The target is a bacterial protein containing a cupin type-2 domain. The site lies near its N-terminus, where a helix and the preceding loop present charged, aromatic and aliphatic side chains, with a lysine from a strand nearby.

Target sequence: MTSEQLRVKRWMWDKTLSENAIMRHMEMEGLETHRWKNEPGAKYPAHAHDFEKVILVMRGSITLRIPETGEQVSLNPGDKLELPAGIMHEAVVGPMGVVCLEGHRKSSA

The starting design is a 73-residue, three-helix minibinder: QSSSEIMRDYRSLVRRDPYRAFRTYKRWYRRLKAALRAEGASEGEEEPGLLDFLELVAEAEAKIKAEEEANAQ

Predicted starting complex, target first:
């Protein structure tokens, strides 16, 4: 049985999508969103949050890893990754850099 | 109302009154999502249609910005 910790959905869009449209989609789905980018080879050290994180790749690539298991996934433009709350993860930016939209889903009150 | 009719109606609104289209898009989004699910979309399968819709919202926003720039001159 595969891990239920990483949920990857591949979007079918090969075209450049409007950043605003994607951010609005994330907001309509209950996500607080922001945009970020990183240079080739940039690393985000392992950390966890108590909220669900959604990462969408707009340009370039990024690889996320779960240090505890060694599981990793590489995200390319149009890929969406959903990380459950509490999952330790780290990331390494691909050789062409990356532009991402990141969303956080707050727990229901 | 079908998802195709919702898209057509919203596209028309963007052309005729982009300010109203932009002001009301969240309501249109929810209507479209419900219609897509009623037409058989599983969770997540409605995303392509919702993103197509939100590109129309971006078009409305662009029309508003262009109109504001023209009026500022």
């Amino acid at each position: 049985m595969t891990s239920e910790q990483l949920r990857v959905k591949r979007w079918m869009w090969d075209k450049t999508l409007s950043e605003n449209a994607i951010m609005r989609h994330m907001e309509m789905e209950g996500l607080e969103t922001h945009r970020w980018k990183n240079e080739p080879g940039a690393k985000y050290p392992a950390h966890a949050h108590d909220f669900e994180k959604v990462i969408l790749v707009m340009r370039g690539s990024i690889t996320l890893r779960i240090p505890e298991t060694g599981e990793q996934v590489s995200l390319n433009p149009g890929d969406k990754l959903e990380l459950p709350a509490g999952i330790m993860h780290e990331a390494v930016v691909g050789p062409m850099g990356v532009v991402c939209l990141e969303g956080h889903r707050k727990s229901s009150a | 109302q079908s998802s195709s009719e919702i898209m057509r109606d919203y596209r028309s609104l963007v052309r005729r009154d982009p300010y109203r289209a932009f002001r009301t898009y969240k309501r249109w989004y929810r209507r479209l999502k419900a219609a897509l699910r009623a037409e058989g979309a599983s969770e997540g399968e409605e995303e392509p249609g919702l993103l197509d819709f939100l590109e129309l919202v971006a078009e409305a926003e662009a029309k508003i910005k262009a109109e504001e720039e023209a009026n500022a001159q």

Nothing here is measured: every structure and outcome comes from computational prediction. Each trial edits the current lead, initially the starting design. Edited residues are always the binder's, and the residues they contact are the target's.

## Trial 1

What do Lys33Arg and Ala58Tyr do? On helix 2, Lys33 forms a salt bridge with target Glu29; on helix 3, Ala58 has no lasting contact. Predicted affinity is lower. The variant cannot be placed reliably, so neither edit can be singled out.

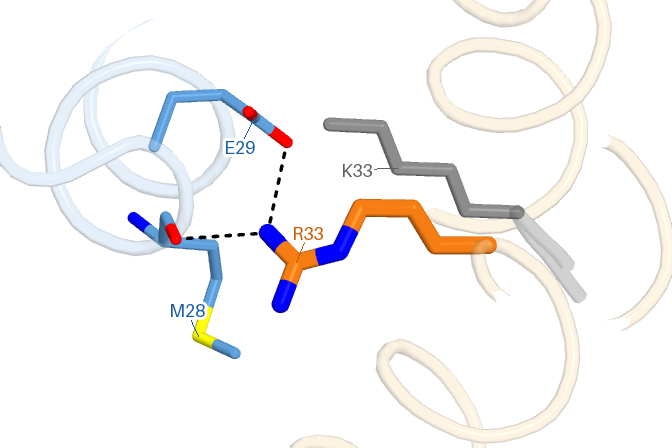
Lys33Arg near target Met28 and Glu29, with the old side chain gray, the new one orange and target residues blue. Throughout, dashed lines are the polar contacts of just the one model drawn; a bond that most other predictions lack is treated as absent in the text.

## Trial 2

How do Lys26Pro, Glu43Asp and Glu61Asp fare? Lys26 rests against target Met28, Glu43 grazes Lys9, and Glu61 pairs with Arg24. The calculation disfavors the set. Its pose is uncertain, though proline may disrupt helix 2 and the shorter Asp61 may fall short of Arg24.

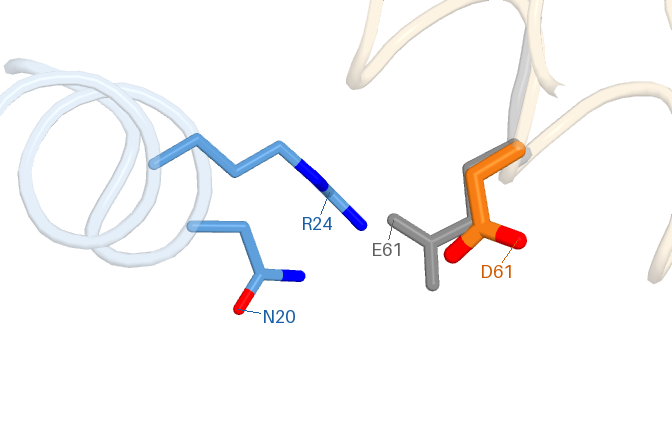
Glu61Asp, overlaid on the lead's pose, with target Asn20 and Arg24.

## Trial 3

What follows from Phe22Arg and Glu61Gln? Both sit by target Arg24, Phe22 brushing it and Glu61 forming a salt bridge. The variant is predicted to bind more weakly. Arg22 brings positive charge close to Arg24 while neutral Gln61 loses the bridge, so both probably worsen the electrostatics.

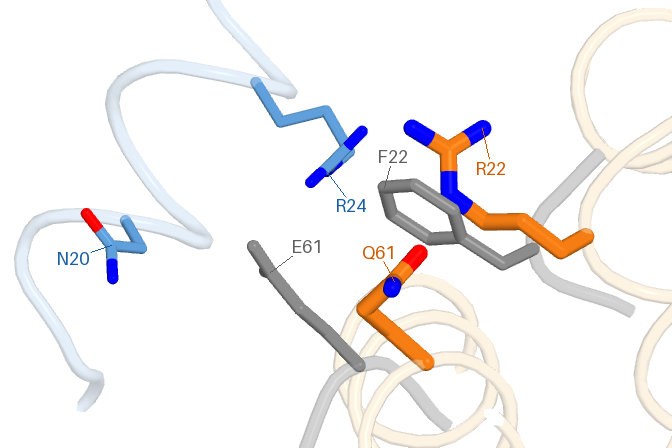
Phe22Arg and Glu61Gln with target Asn20 and Arg24.

## Trial 4

What about Lys33Arg, Leu50Phe and Val57Ala? Lys33 pairs with target Glu29, Leu50 skims His25 and Glu29, and Val57 skims Arg24. Predicted affinity is much lower. No dependable pose emerges to explain why.

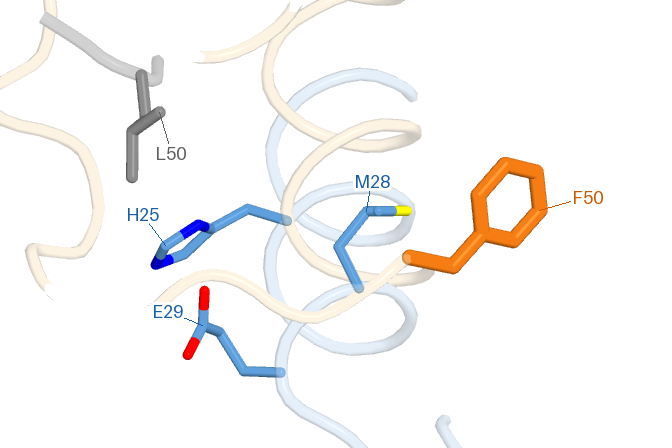
Leu50Phe, overlaid on the lead's pose, with target His25, Met28 and Glu29.

## Trial 5

How does the design respond to Lys26Val, Pro48Val and Leu50Ser? Lys26 lies against target Met28, Pro48 has no regular partner, and Leu50 grazes His25 and Glu29. The combination is strongly disfavored by the calculation. Its placement is unclear, although valine and serine are poorer helix formers than lysine and leucine.

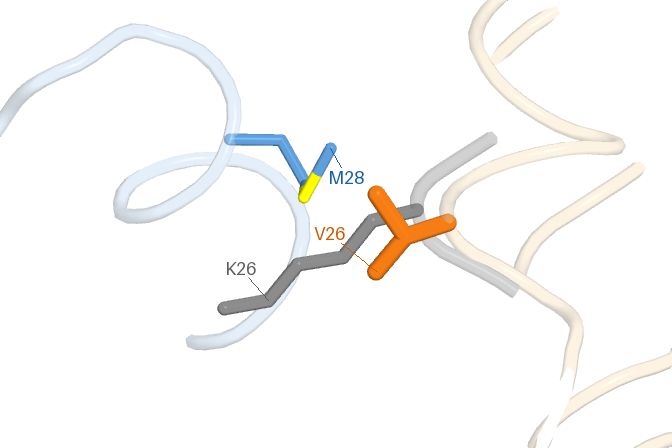
Lys26Val beside target Met28.

## Trial 6

What happens with Gly44Asp and Ala58Asp? On helix 3, Gly44 just reaches target Lys9, and Ala58 makes no stable contact. Predicted affinity is higher, and this becomes the current lead.

Asp44 forms a salt bridge with Lys9, while Asp58 pairs with Arg24 and hydrogen-bonds to Ser18. Matching these positive charges probably explains the gain, though the edits are not tested separately. Target His25 trades hydrogen bonds with binder Tyr29 and Glu47 for packing with Tyr29 and Leu50.

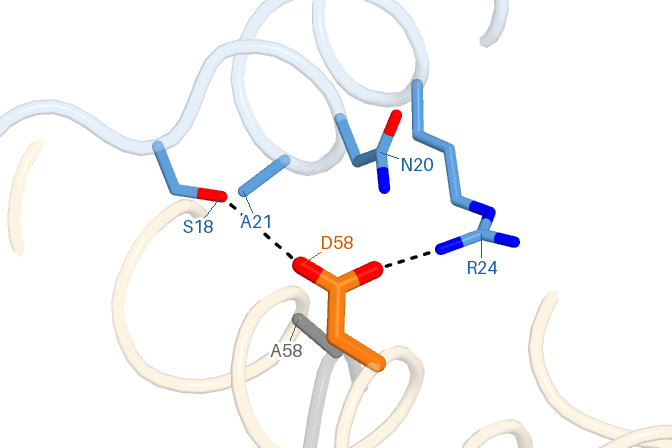
Ala58Asp with target Ser18, Asn20, Ala21 and Arg24.

## Trial 7

Where do Leu51Arg, Asp52Asn and Glu61His take the design? Leu51 nestles among target Trp11, Trp13, Ile22 and His25; Asp52 pairs with Lys15, and Glu61 with Arg24. The variant is predicted to bind far more weakly. Arg51 keeps only Trp11, and both salt bridges disappear. A charged side chain probably suits this largely nonpolar patch poorly.

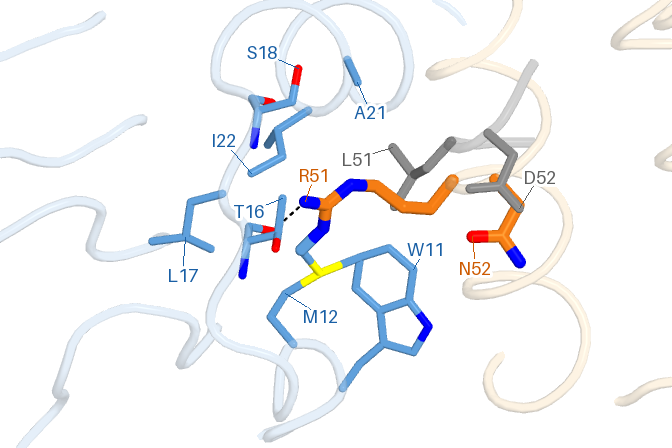
Leu51Arg and Asp52Asn with target residues including Trp11, Ala21 and Ile22.

## Trial 8

What comes of Phe22Thr, Asp52Glu and Leu54Lys? Phe22 brushes target Arg24, Asp52 pairs with Lys15, and Leu54 lies across Ala21, Arg24 and His25. Predicted affinity falls sharply. The pose is unreliable, but Lys54 would put positive charge beside Arg24 in place of hydrophobic packing.

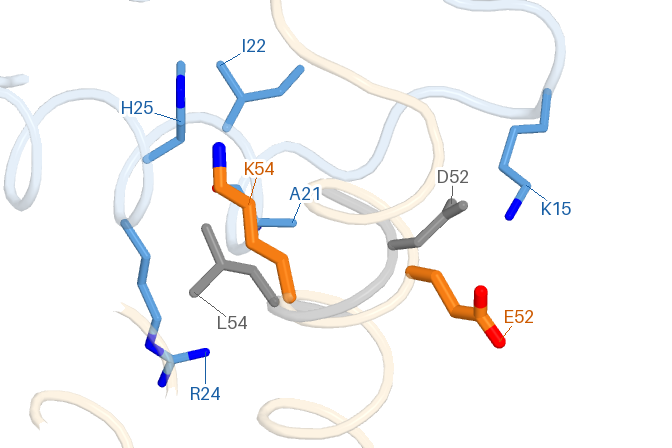
Leu54Lys and Asp52Glu, overlaid on the lead's pose, with target Lys15, Ala21, Arg24 and His25.

## Trial 9

How do Ser12Arg, Pro48Glu and Glu55Leu compare? Neither Ser12, on helix 1, nor Pro48 holds a target contact; Glu55 only skims Lys15, Thr16, Ser18 and Ala21. The calculation favors the set, and all three edits enter the current lead.

Glu48 now leans on Trp13 and Leu55 on Lys15, while Arg12 has no partner. Added packing against the loop may be responsible, along with relief of an unfavorable approach between binder Glu46 and target Glu29.

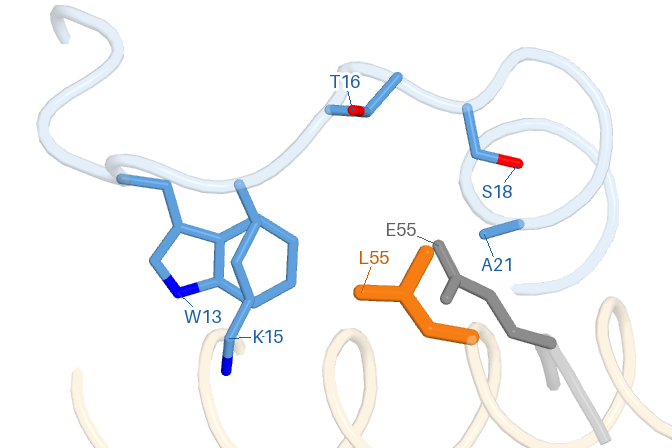
Glu55Leu with target Trp13, Lys15, Thr16, Ser18 and Ala21.

## Trial 10

What is the effect of Tyr25Trp, Gly49Ser and Asp52Ser? Tyr25 rests on target Arg24, Gly49 has no partner, and Asp52 pairs with Lys15. Predicted affinity is about the same, so the lead stands. Trp25 additionally reaches Met28, Ser52 hydrogen-bonds to Lys15, and Ser49 makes no contact. Small gains and losses may cancel.

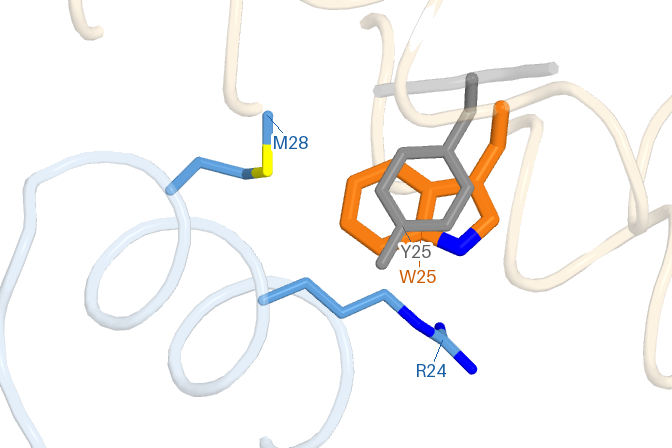
Tyr25Trp with target Arg24 and Met28.

## Trial 11

What do Tyr29Ala, Lys33Leu and Leu54Tyr bring? Tyr29 covers target His25 and Met28 and hydrogen-bonds to Glu29, Lys33's partner. Leu54 touches Ala21, Arg24 and His25. The calculation strongly disfavors this variant. Tyr54 keeps the same neighbors, but Ala29 only grazes Met28 and Leu33 loses contact. Helix 2's lost hold on the target is the likeliest cause.

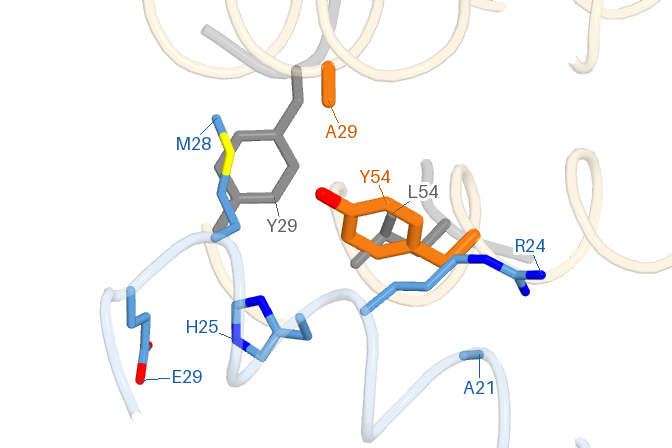
Leu54Tyr and Tyr29Ala with target Ala21, Arg24, His25, Met28 and Glu29.

## Trial 12

How do Tyr25Trp and Asp52Ser behave as a pair? The original residues meet target Arg24 and Lys15, respectively. The calculation has no clear preference, and the lead stays. Trp25 again adds Met28, and Ser52 touches and hydrogen-bonds to Lys15. The match with trial 10 suggests Gly49Ser matters little.

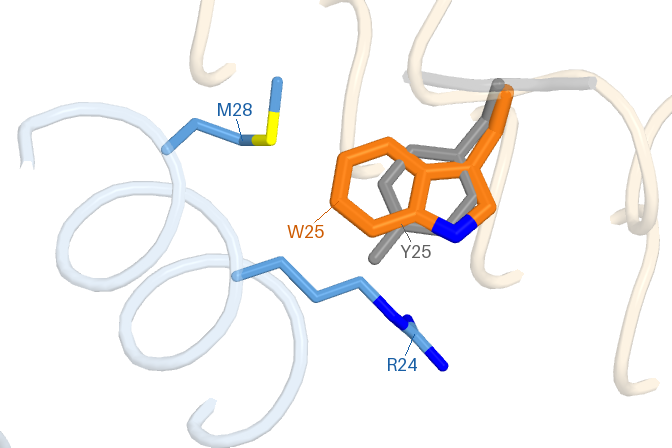
Tyr25Trp beside target Arg24 and Met28.

## Trial 13

What results from Ser4Ala, Asp52Ser and Ala72Ser? Only Asp52 engages the target, through Lys15. Predicted affinity is essentially unchanged, and the edits are dropped. Ala4 and Ser72 make no contacts, and Ser52 merely brushes Trp13 and Lys15, suggesting that the salt bridge is dispensable.

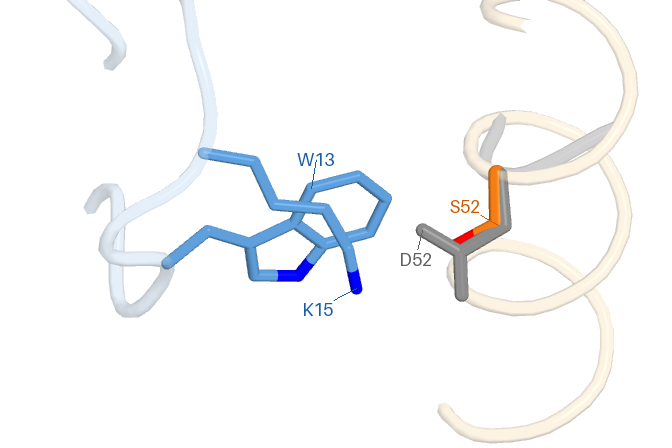
Asp52Ser with target Trp13 and Lys15.

## Trial 14

And Asp52Ser with Ile64Val? Asp52 pairs with target Lys15, while Ile64 has no lasting contact. The variant is predicted to bind about as tightly as the current lead, which is retained. Ser52 rests against Lys15 and Val64 stays uninvolved. Again, position 52 seems not to need its charge.

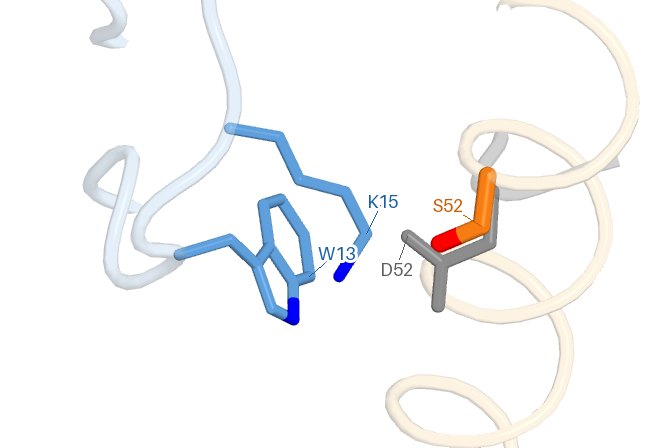
Asp52Ser beside target Trp13 and Lys15.

## Trial 15

How do Ser4Ala, Phe53Leu and Leu55Tyr fare? Ser4 and Phe53 have no target partners, and Leu55 leans on Lys15. This variant is predicted to bind more tightly and becomes the current lead.

Tyr55 spreads across Lys15, Thr16, Ser18 and Ala21 and hydrogen-bonds to the backbone of Thr16 and Ser18. A broad ring with a hydroxyl appears well suited to this loop. Ala4 and Leu53 add no contacts, making Tyr55 the likely, though unisolated, contributor.

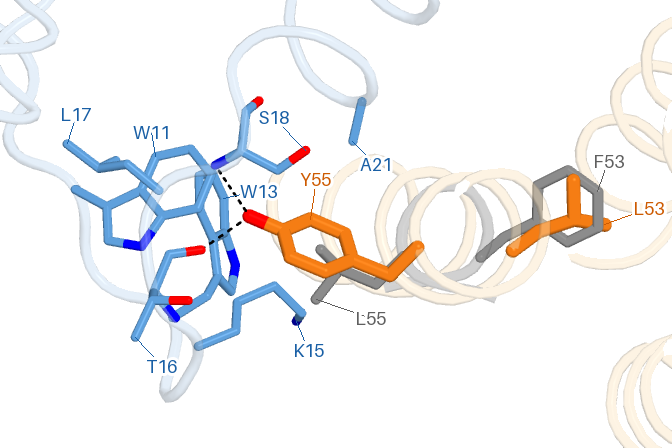
Leu55Tyr and Phe53Leu with target residues including Lys15, Thr16, Ser18 and Ala21.

## Trial 16

What happens with Glu48Phe, Leu50Ala and Asp58Glu? Glu48 rests on target Trp13, Leu50 skims His25 and Glu29, and Asp58 engages Ser18 and Arg24. Predicted affinity is far lower. Phe48 retains Trp13 and Ala50 still grazes His25, but Glu58 keeps only the Ser18 hydrogen bond. The longer acid may be misaligned for Arg24. Binder Asp44 also leaves target Met12.

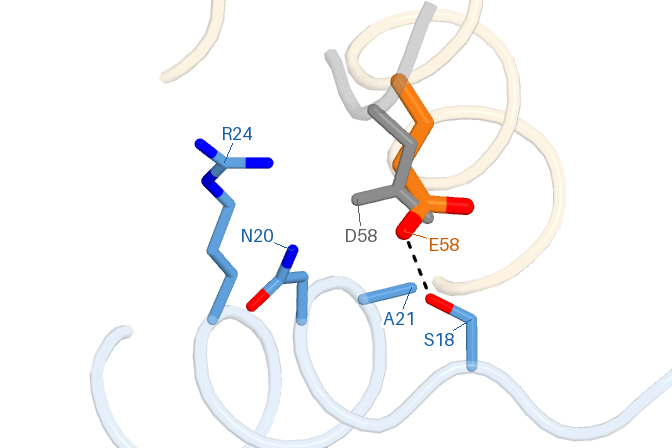
Asp58Glu with target Ser18, Asn20, Ala21 and Arg24.

## Trial 17

What about Lys26Arg, Arg30Asn and Tyr55Phe? Lys26 and Arg30 lie against target Met28, while Tyr55 covers the loop and bonds to its backbone. The set is disfavored by the calculation. Arg26 keeps Met28, but the shorter Asn30 scarcely reaches it. Phe55 touches Trp11, Lys15, Ser18 and Ala21, yet cannot make the hydroxyl's hydrogen bonds. Either loss could contribute.

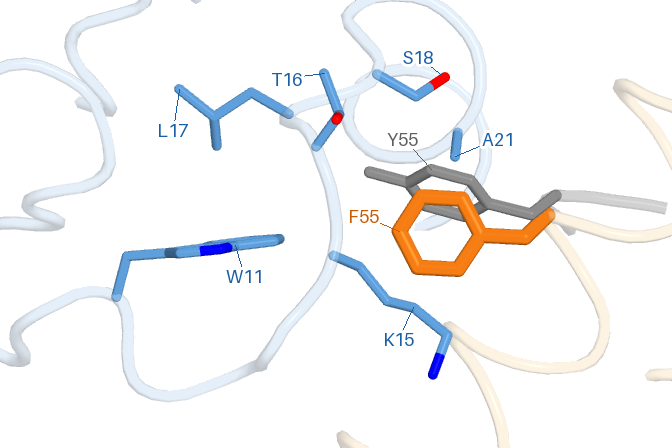
Tyr55Phe with target residues including Trp11, Lys15, Thr16 and Ser18.

## Trial 18

What follows from Tyr25Trp and Tyr55Glu? Tyr25 rests on target Arg24, and Tyr55 spans Lys15, Thr16, Ser18 and Ala21. The pair is predicted to bind much more weakly. Trp25 again reaches Met28, while Glu55 only brushes Thr16 and Ala21. Since Tyr25Trp appears tolerated in trials 10 and 12, losing Tyr55's packing and hydrogen bonds is the probable cause.

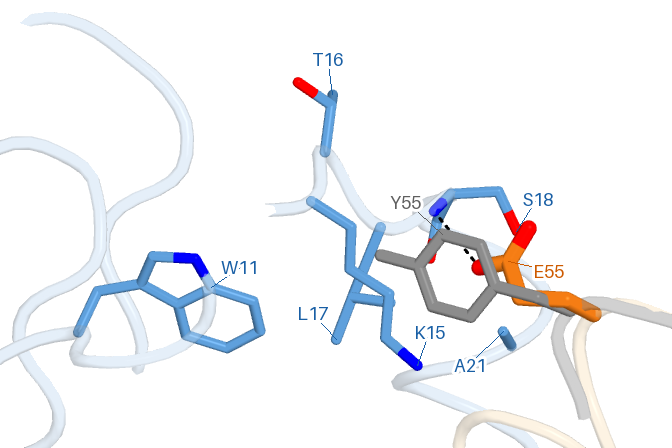
Tyr55Glu with target residues including Lys15, Thr16, Ser18 and Ala21.

## Trial 19

How do Leu51Arg and Leu54Ile compare? Leu51 sits against target Trp11, Trp13 and His25, and Leu54 against Ala21, Arg24 and His25. Predicted affinity is lower, so the lead stands. Ile54 keeps its partners. Arg51 retains the tryptophans but loses His25 and approaches the positive Lys80, again suggesting a poor place for arginine.

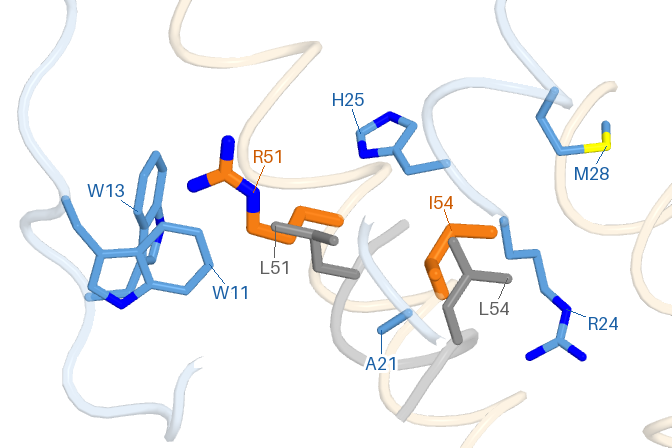
Leu51Arg and Leu54Ile with target Trp11, Trp13, Ala21, Arg24 and His25.

## What the target wants

The best design comes from trial 15 and carries Ser4Ala, Ser12Arg, Gly44Asp, Pro48Glu, Phe53Leu, Glu55Tyr and Ala58Asp. Its interface is modelled with confidence, and its predicted affinity is far higher than the starting design's.

Final sequence: QSSAEIMRDYRRLVRRDPYRAFRTYKRWYRRLKAALRAEGASEDEEEEGLLDLLYLVDEAEAKIKAEEEANAQ

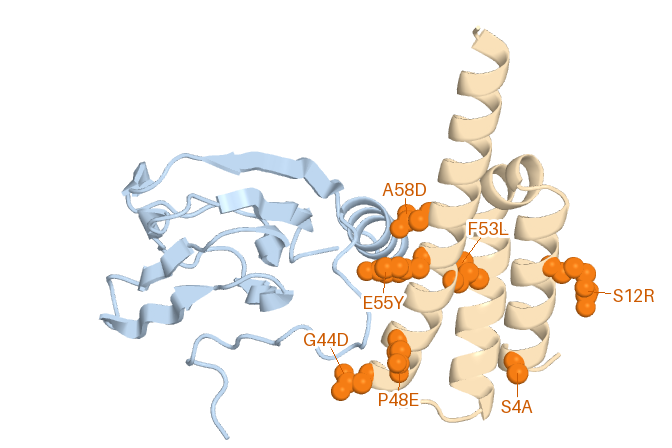
The final complex, with the target pale blue, the binder pale orange and side chains that differ from the start as orange spheres.

Most edits are tested in groups, so individual preferences are inferences. On binder helix 3, the predictions favor acids facing the target's positive charges: Asp44 at Lys9, Glu47 at Lys9 and Lys80, and Asp58 and Glu61 at Arg24. They favor leucine at 51 against the target's tryptophans and at 54 against its helix, with Glu48 resting on Trp13. Position 55 does best with tyrosine, which both covers the loop and hydrogen-bonds to its backbone.

On binder helix 2, they favor keeping Tyr29 and Lys33 at target Glu29, and long side chains at 26 and 30 against Met28. Position 25 accepts tyrosine or tryptophan, and position 52 on helix 3 accepts aspartate or serine.

The predictions argue against positive residues at binder positions 22, 51 and 54, proline at 26, glutamate at 55, and resizing or neutralizing the acids that meet target Arg24.